# Designing a minibinder against a bacterial ceramidase C-terminal domain-containing protein

The target is a bacterial neutral/alkaline non-lysosomal ceramidase C-terminal domain-containing protein.

Target sequence: MFDDVPPGQHFGDVLTQPDATRSAGSSVRAVFRGGHPKNDFRTMGTFVKVQRQVGSSWVDVLDDHDWDTAYVWSREGVSYSRCTMERRIRRGTPASTYRLVQQGNWKNGWNGKVSAHTGTSRAFQVR

Starting binder: RPIDWDLMYAWVRVGGRWRYFEYNLATQTSREIDLEAATEVGPRSHPDIELVFDEAADAFRAVPR

Predicted structure:
Amino acid sequence: MFDDVPPGQHFGDVLTQPDATRSAGSSVRAVFRGGHPKNDFRTMGTFVKVQRQVGSSWVDVLDDHDWDTAYVWSREGVSYSRCTMERRIRRGTPASTYRLVQQGNWKNGWNGKVSAHTGTSRAFQVR
Amino acid sequence: RPIDWDLMYAWVRVGGRWRYFEYNLATQTSREIDLEAATEVGPRSHPDIELVFDEAADAFRAVPR
Repeated sequence: MFDDVPPGQHFGDVLTQPDATRSAGSSVRAVFRGGHPKNDFRTMGTFVKVQRQVGSSWVDVLDDHDWDTAYVWSREGVSYSRCTMERRIRRGTPASTYRLVQQGNWKNGWNGKVSAHTGTSRAFQVR
Repeated sequence: RPIDWDLMYAWVRVGGRWRYFEYNLATQTSREIDLEAATEVGPRSHPDIELVFDEAADAFRAVPR
């Protein structure tokens, strides 16, 4: 399966940003432009990560091996992919700045080359 | 649209081809999916459950990790 994006878009684009502020006990969600997971389903261990800001750096704190962190791929039209990430934010999650990261691969229709994509959301606050 | 938090996904190689399954934690059943024809899939893992292919049932079942 080859992957494509709508005109003017790129793999890794954030189609839906998370809300800027979320409460512990609620959910946060983002949607990314990506590729079909058929190329990755058996070989990739991690499609999404939650990062926390620590000083000037970002630290991986969770990924889709956590039951409350989910990745869902959905088809848009014939050849476009929407990659949704959702985190159910547990009560007791530290009040801090977080962001959502989505990763995968896409396959070029012209040459069959498989390339990585990474999308990174805007930062959001957990309070 | 809301994510269905009861769904897991698994795959197995049988007879030289890969087969993909959707497993529902609530019903404890799996169904085979055509990954290329599917309009939605969500590869997930559970911290406490492993999915194991049961050849006699031609289906996945859940076991403790």

All structures and binding effects described here are computed predictions, not measurements.

## Trial 1: I3L and E36R

Problem: The template, meaning the best design so far, is initially the starting binder. What do the loop mutations I3L and E36R do to it?

Solution: The variant is predicted to bind much worse, and it has no reliable pose. In the template, I3 rests against target A70, V72 and E86, while E36 forms a salt bridge with target K38. Arginine could repel that lysine, but the mutations' effects cannot be separated.

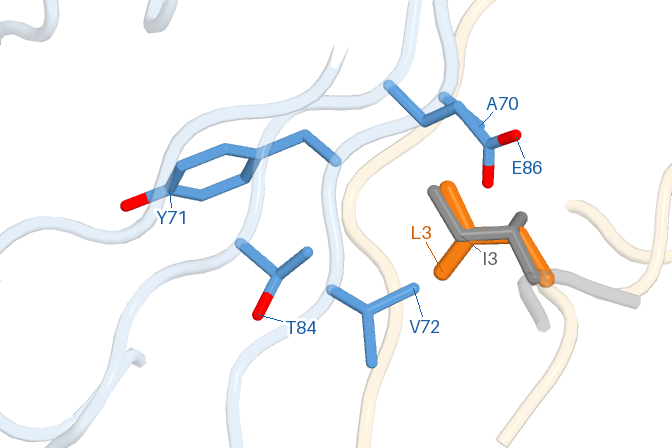
I3L near target A70, V72 and E86, with the old side chain gray, the new one orange and target residues blue. Dashes in these pictures mark polar contacts in a single prediction; the description keeps to bonds found in a majority of the models.

## Trial 2: W11M

Problem: How does W11M, in the binder's first strand, fare?

Solution: Predicted binding is much worse. Methionine still touches target F41 and R42, as tryptophan does. A broad aromatic ring probably covers these helix residues better than a thin, flexible chain.

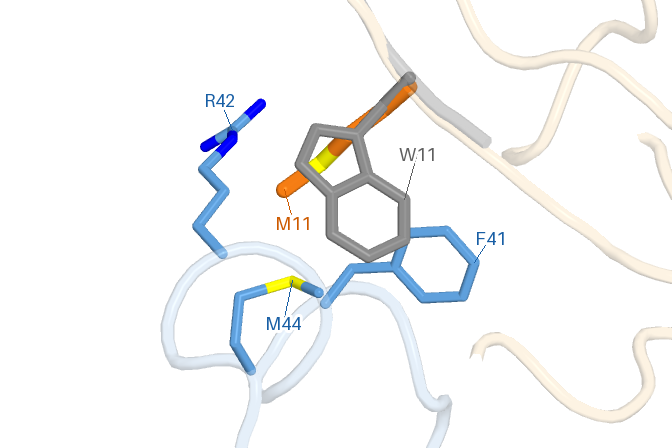
W11M beside target F41, R42 and M44.

## Trial 3: E40D

Problem: What follows from shortening an acid in the binder's fourth strand with E40D?

Solution: The design is predicted to bind worse. Glutamate lies against target V72, whereas aspartate only grazes V72 and W73. With charge unchanged, the lost reach is a likely cause.

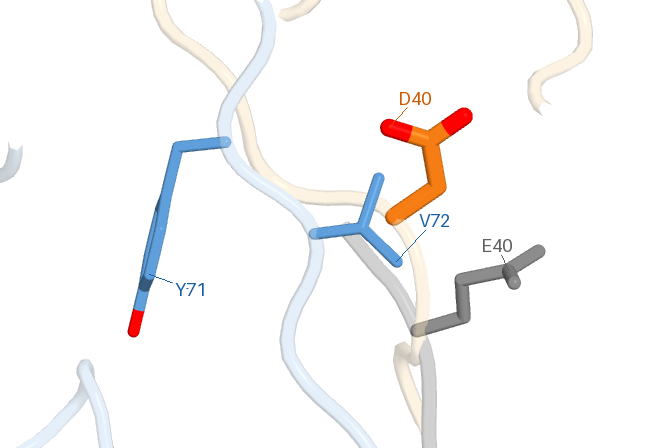
E40D near target Y71 and V72, with the old binder laid onto the new pose.

## Trial 4: H46Y

Problem: What does H46Y do in the loop after that strand?

Solution: It is predicted to bind worse. Both rings contact target W67, but contacts shift elsewhere: binder Y20 leaves target F41, and binder P43 leaves target F47. The larger ring may nudge the binder out of place.

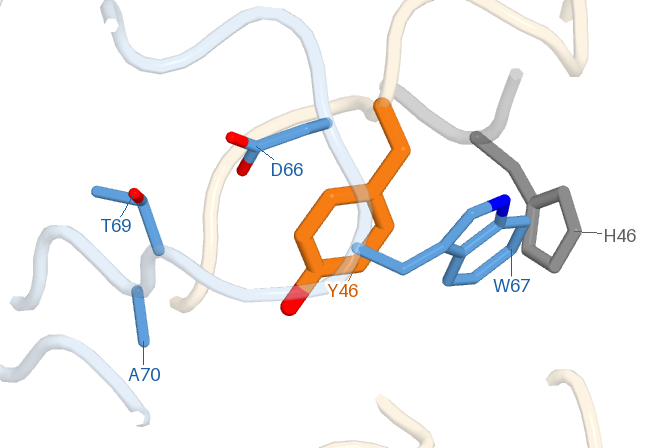
H46Y beside target D66, W67, T69 and A70.

## Trial 5: T39F and S45Y

Problem: How does the binder respond to two new aromatic loop residues, T39F and S45Y?

Solution: Much worse binding is predicted, with no dependable pose. The template's T39 shares a backbone hydrogen bond with target R75, and its S45 skims target D64, H65 and W67. Either ring might crowd its site.

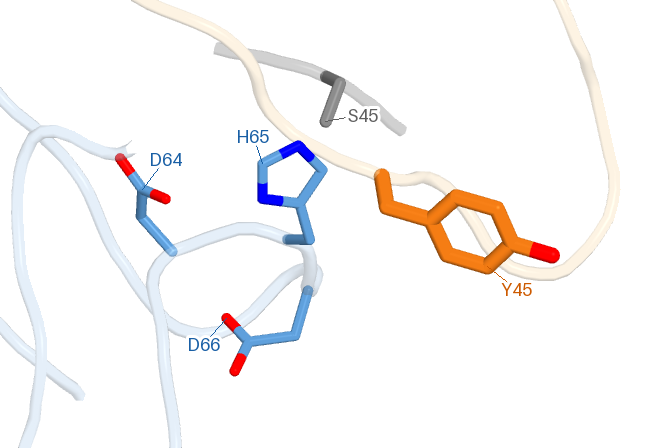
S45Y near target D64, H65 and D66.

## Trial 6: E36V

Problem: What happens when E36V makes an acidic loop residue hydrophobic?

Solution: This variant is predicted to bind much worse and finds no convincing pose. E36 touches target M1, pairs with target K38 and makes a backbone hydrogen bond to target R75. Valine cannot form the salt bridge, which suggests that the acid is an anchor.

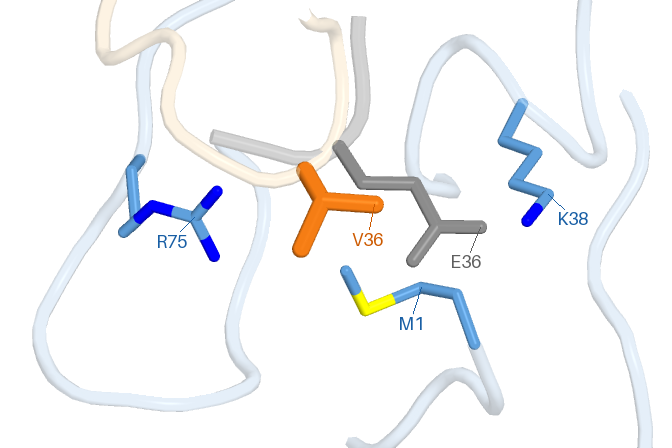
E36V among target M1, K38 and R75.

## Trial 7: I3R and Y9H

Problem: What comes of I3R in the opening loop together with Y9H in the first strand?

Solution: The pair is predicted to bind much worse, leaving the pose uncertain. Binder I3 normally covers target A70 and V72, and binder Y9 meets target F41. Both replacements are more polar and may suit these nonpolar partners poorly.

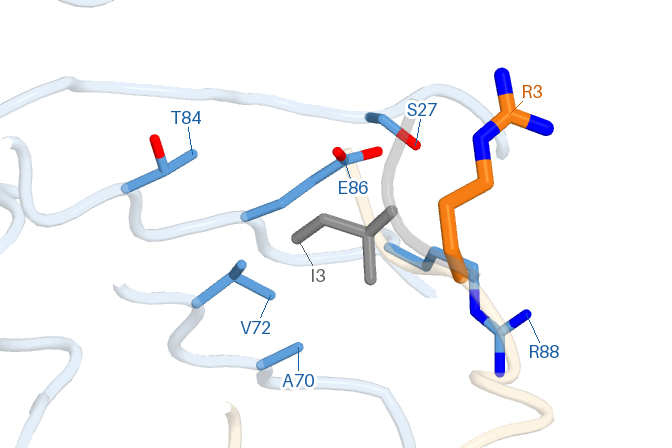
I3R near target A70, V72, E86 and R88, with the variant laid onto the earlier design's pose.

## Trial 8: T39D

Problem: What is the effect of T39D, just before the fourth strand?

Solution: The design is predicted to bind better and becomes the template. Aspartate keeps threonine's backbone hydrogen bond with target R75 and adds a salt bridge to it. That charge pairing probably outweighs the lost contact between binder R44 and target A70.

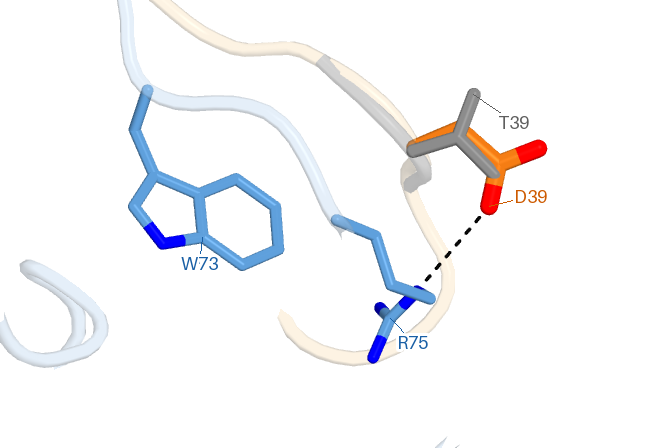
T39D beside target W73 and R75.

## Trial 9: G42V and H46P

Problem: How do G42V in the fourth strand and H46P in the following loop fare together?

Solution: The prediction is for much worse binding. Valine presses on target V72, which glycine hardly reaches, and proline keeps histidine's contact with target W67. Binder M8 loses W67, but the contacts do not explain so large a drop.

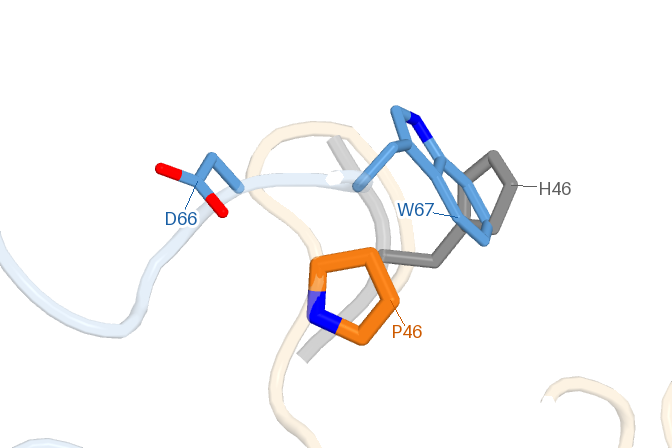
H46P next to target D66 and W67.

## Trial 10: P43Y

Problem: What does P43Y do at the end of the fourth strand?

Solution: It is predicted to bind worse. Tyrosine retains proline's contacts with target F47 and Y71 and adds a backbone hydrogen bond with Y71, but loses target F41. Binder Y9 also leaves F41, and binder Y20 loses its hydrogen bond to target R42. In this template, those losses appear to dominate.

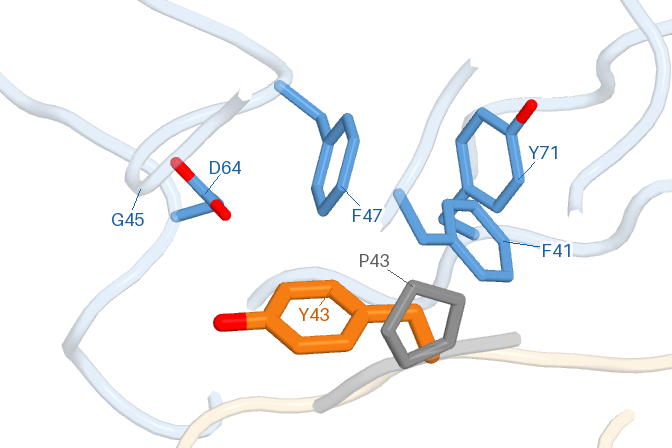
P43Y among target F41, F47 and Y71.

## Trial 11: L35S and V41M

Problem: What results from L35S in a loop and V41M in the fourth strand?

Solution: Predicted binding is much worse, and the pose shifts. Serine gives up leucine's contacts with target H36, K38 and F41. Methionine touches target V72 instead of F41 and W73, and lacks valine's backbone bond with W73. Either mutation could loosen the grip on the target helix.

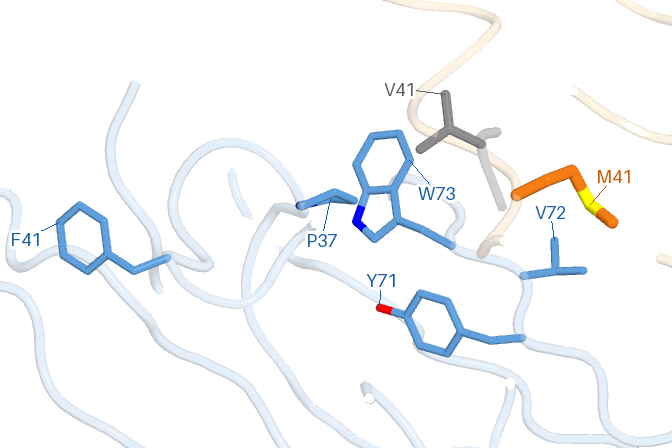
V41M near target F41, V72 and W73.

## Trial 12: A38V and P43Y

Problem: How does P43Y fare alongside the loop mutation A38V?

Solution: This combination is predicted to bind worse than the template. Valine preserves alanine's backbone hydrogen bond to target R75. Tyrosine again bonds with the backbone of target Y71 and loses target F41, while binder W11 leaves target R42. A38V evidently does not compensate.

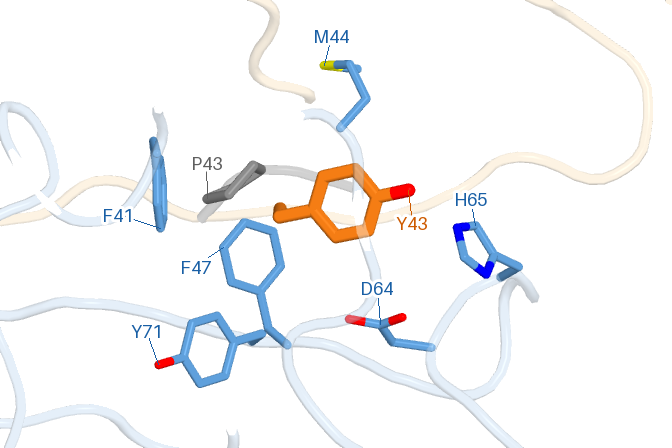
P43Y among target F41, F47, D64 and Y71.

## Trial 13: E36D and G42V

Problem: What happens when the loop mutation E36D accompanies G42V?

Solution: Worse binding is predicted. Aspartate keeps the salt bridge to target K38 but no longer packs against it, and V42 gains contact with target V72. Retaining the acid may explain why the pose survives, unlike with E36V, though the decline cannot be assigned to either mutation.

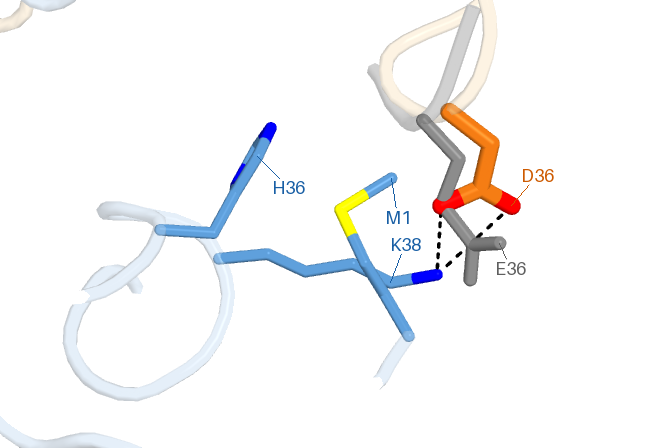
E36D near target M1, H36 and K38.

## Trial 14: E40R and P43F

Problem: What do E40R and P43F, both in the fourth strand, do?

Solution: The variant is predicted to bind worse, in a shifted pose. Arginine still contacts target V72. Phenylalanine keeps target F41, F47 and Y71 and adds the backbone bond with Y71. However, binder W11 and Y20 both lose target R42, which may account for the decline.

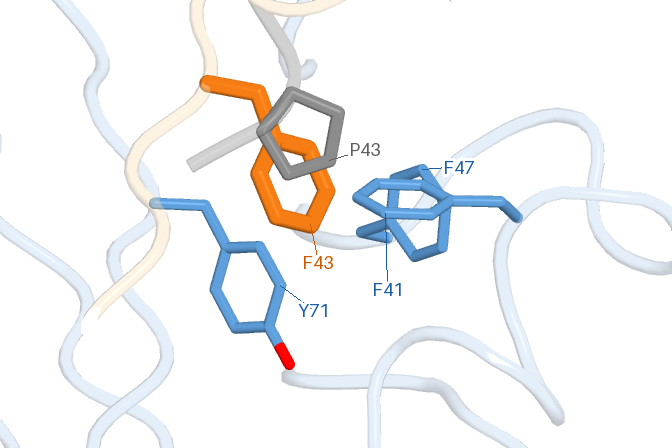
P43F among target F41, F47 and Y71.

## Trial 15: D39N

Problem: What follows when D39N swaps the loop's acid for an amide?

Solution: The binder is predicted to bind much worse. Asparagine loses both the salt bridge and the backbone bond with target R75, and only brushes target P37 and T43. Because the side chains are similar in size, charge is the likely difference, although neutral threonine does hold the backbone bond.

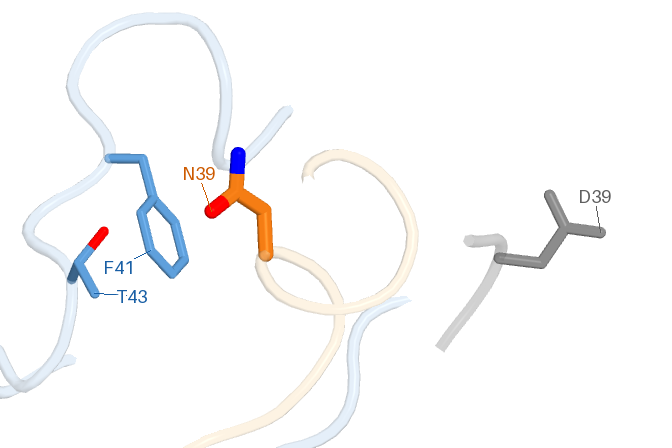
D39N near target F41 and T43, with the old binder laid onto the new pose.

## Trial 16: P43Y and H46P

Problem: What happens when one proline is removed and another introduced, through P43Y and H46P?

Solution: The design is predicted to bind better, and both mutations enter the template. Y43 adds its backbone bond with target Y71, P46 stays against target W67, and binder L35 and V41 gain target P37. Since P43Y alone fares worse, H46P makes the difference here, perhaps by stiffening the loop in a shape that accommodates tyrosine.

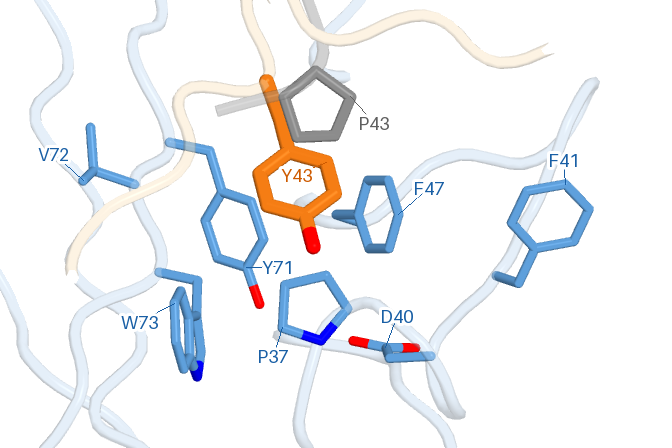
P43Y near target F41, F47 and Y71.

## Trial 17: P2E and G42V

Problem: How does G42V fare when joined by P2E in the opening loop?

Solution: Better binding is predicted, making this the new template. Neither residue at binder position 2 touches the target consistently, while V42 adds packing against target V72. Valine suits a strand, but its earlier pairings fare worse, so any benefit may depend on P2E or on the new Y43 and P46 background.

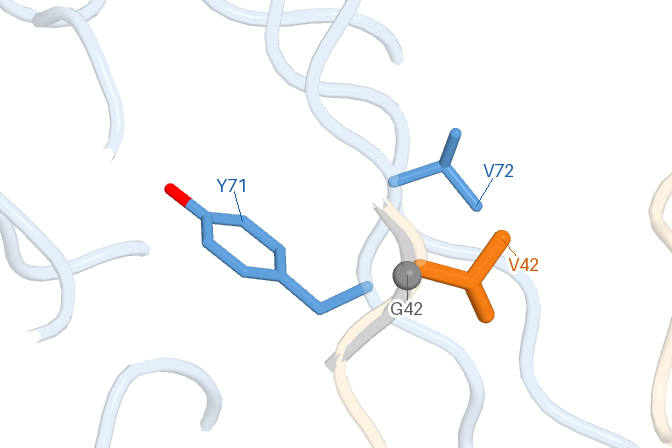
G42V beside target Y71 and V72.

## Trial 18: A38V

Problem: What does the loop mutation A38V do by itself?

Solution: The variant is predicted to bind about the same, so the template stays. Both residues bond to target R75 through their backbone, and valine's extra bulk gains no contact.

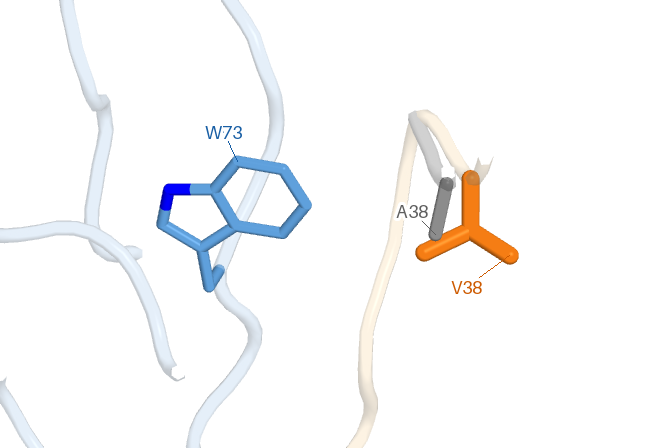
A38V near target W73.

## Trial 19: W5V and D39L

Problem: What comes of the loop mutations W5V and D39L?

Solution: The binder is predicted to bind much worse and adopts a different pose. W5 spans target D68, T69, A70, E86 and R88, whereas valine makes no lasting contact. Leucine abandons target R75 and touches target K38. Either loss could displace the binder.

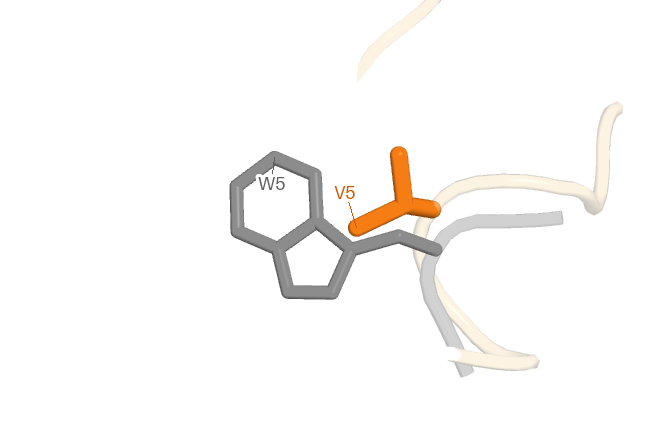
W5V, with the old binder laid onto the new pose and no target residue close enough to draw.

## The resulting design

The best design comes from trial 17 and carries P2E, T39D, G42V, P43Y and H46P. It is predicted to bind much better than the starting binder, with a confidently modelled interface.

Final binder: REIDWDLMYAWVRVGGRWRYFEYNLATQTSREIDLEAADEVVYRSPPDIELVFDEAADAFRAVPR

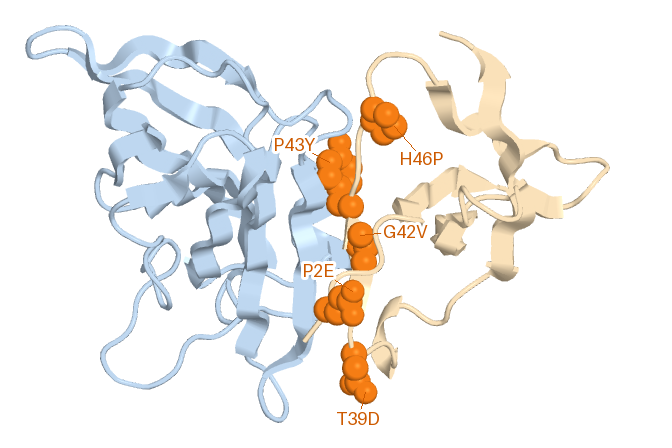
The final complex, with the target pale blue, the binder pale orange and side chains that differ from the start as orange spheres.

## What this target wants from a binder

The predictions favor acids at binder positions 36 and 39, facing target K38 and R75. They also favor backbone pairing with the target strand, through binder D39 with R75, V41 with W73 and Y43 with Y71. Along that stretch, binder E40 and V42 cover target V72.

Tryptophan is preferred at binder position 11, against target F41 and R42. Binder I3, W5, Y9, L35 and V41 supply further nonpolar packing, though they are only mutated in pairs. Y43 is favored together with P46, which sits against target W67, and V42 is favored only with both of these and E2. Position 38 accepts alanine or valine.

The predictions argue against removing either anchoring acid, shortening E40, replacing W11 with methionine or placing tyrosine at position 46. They also warn against judging positions 42, 43 and 46 separately, since the outcome at each appears to depend on its neighbours.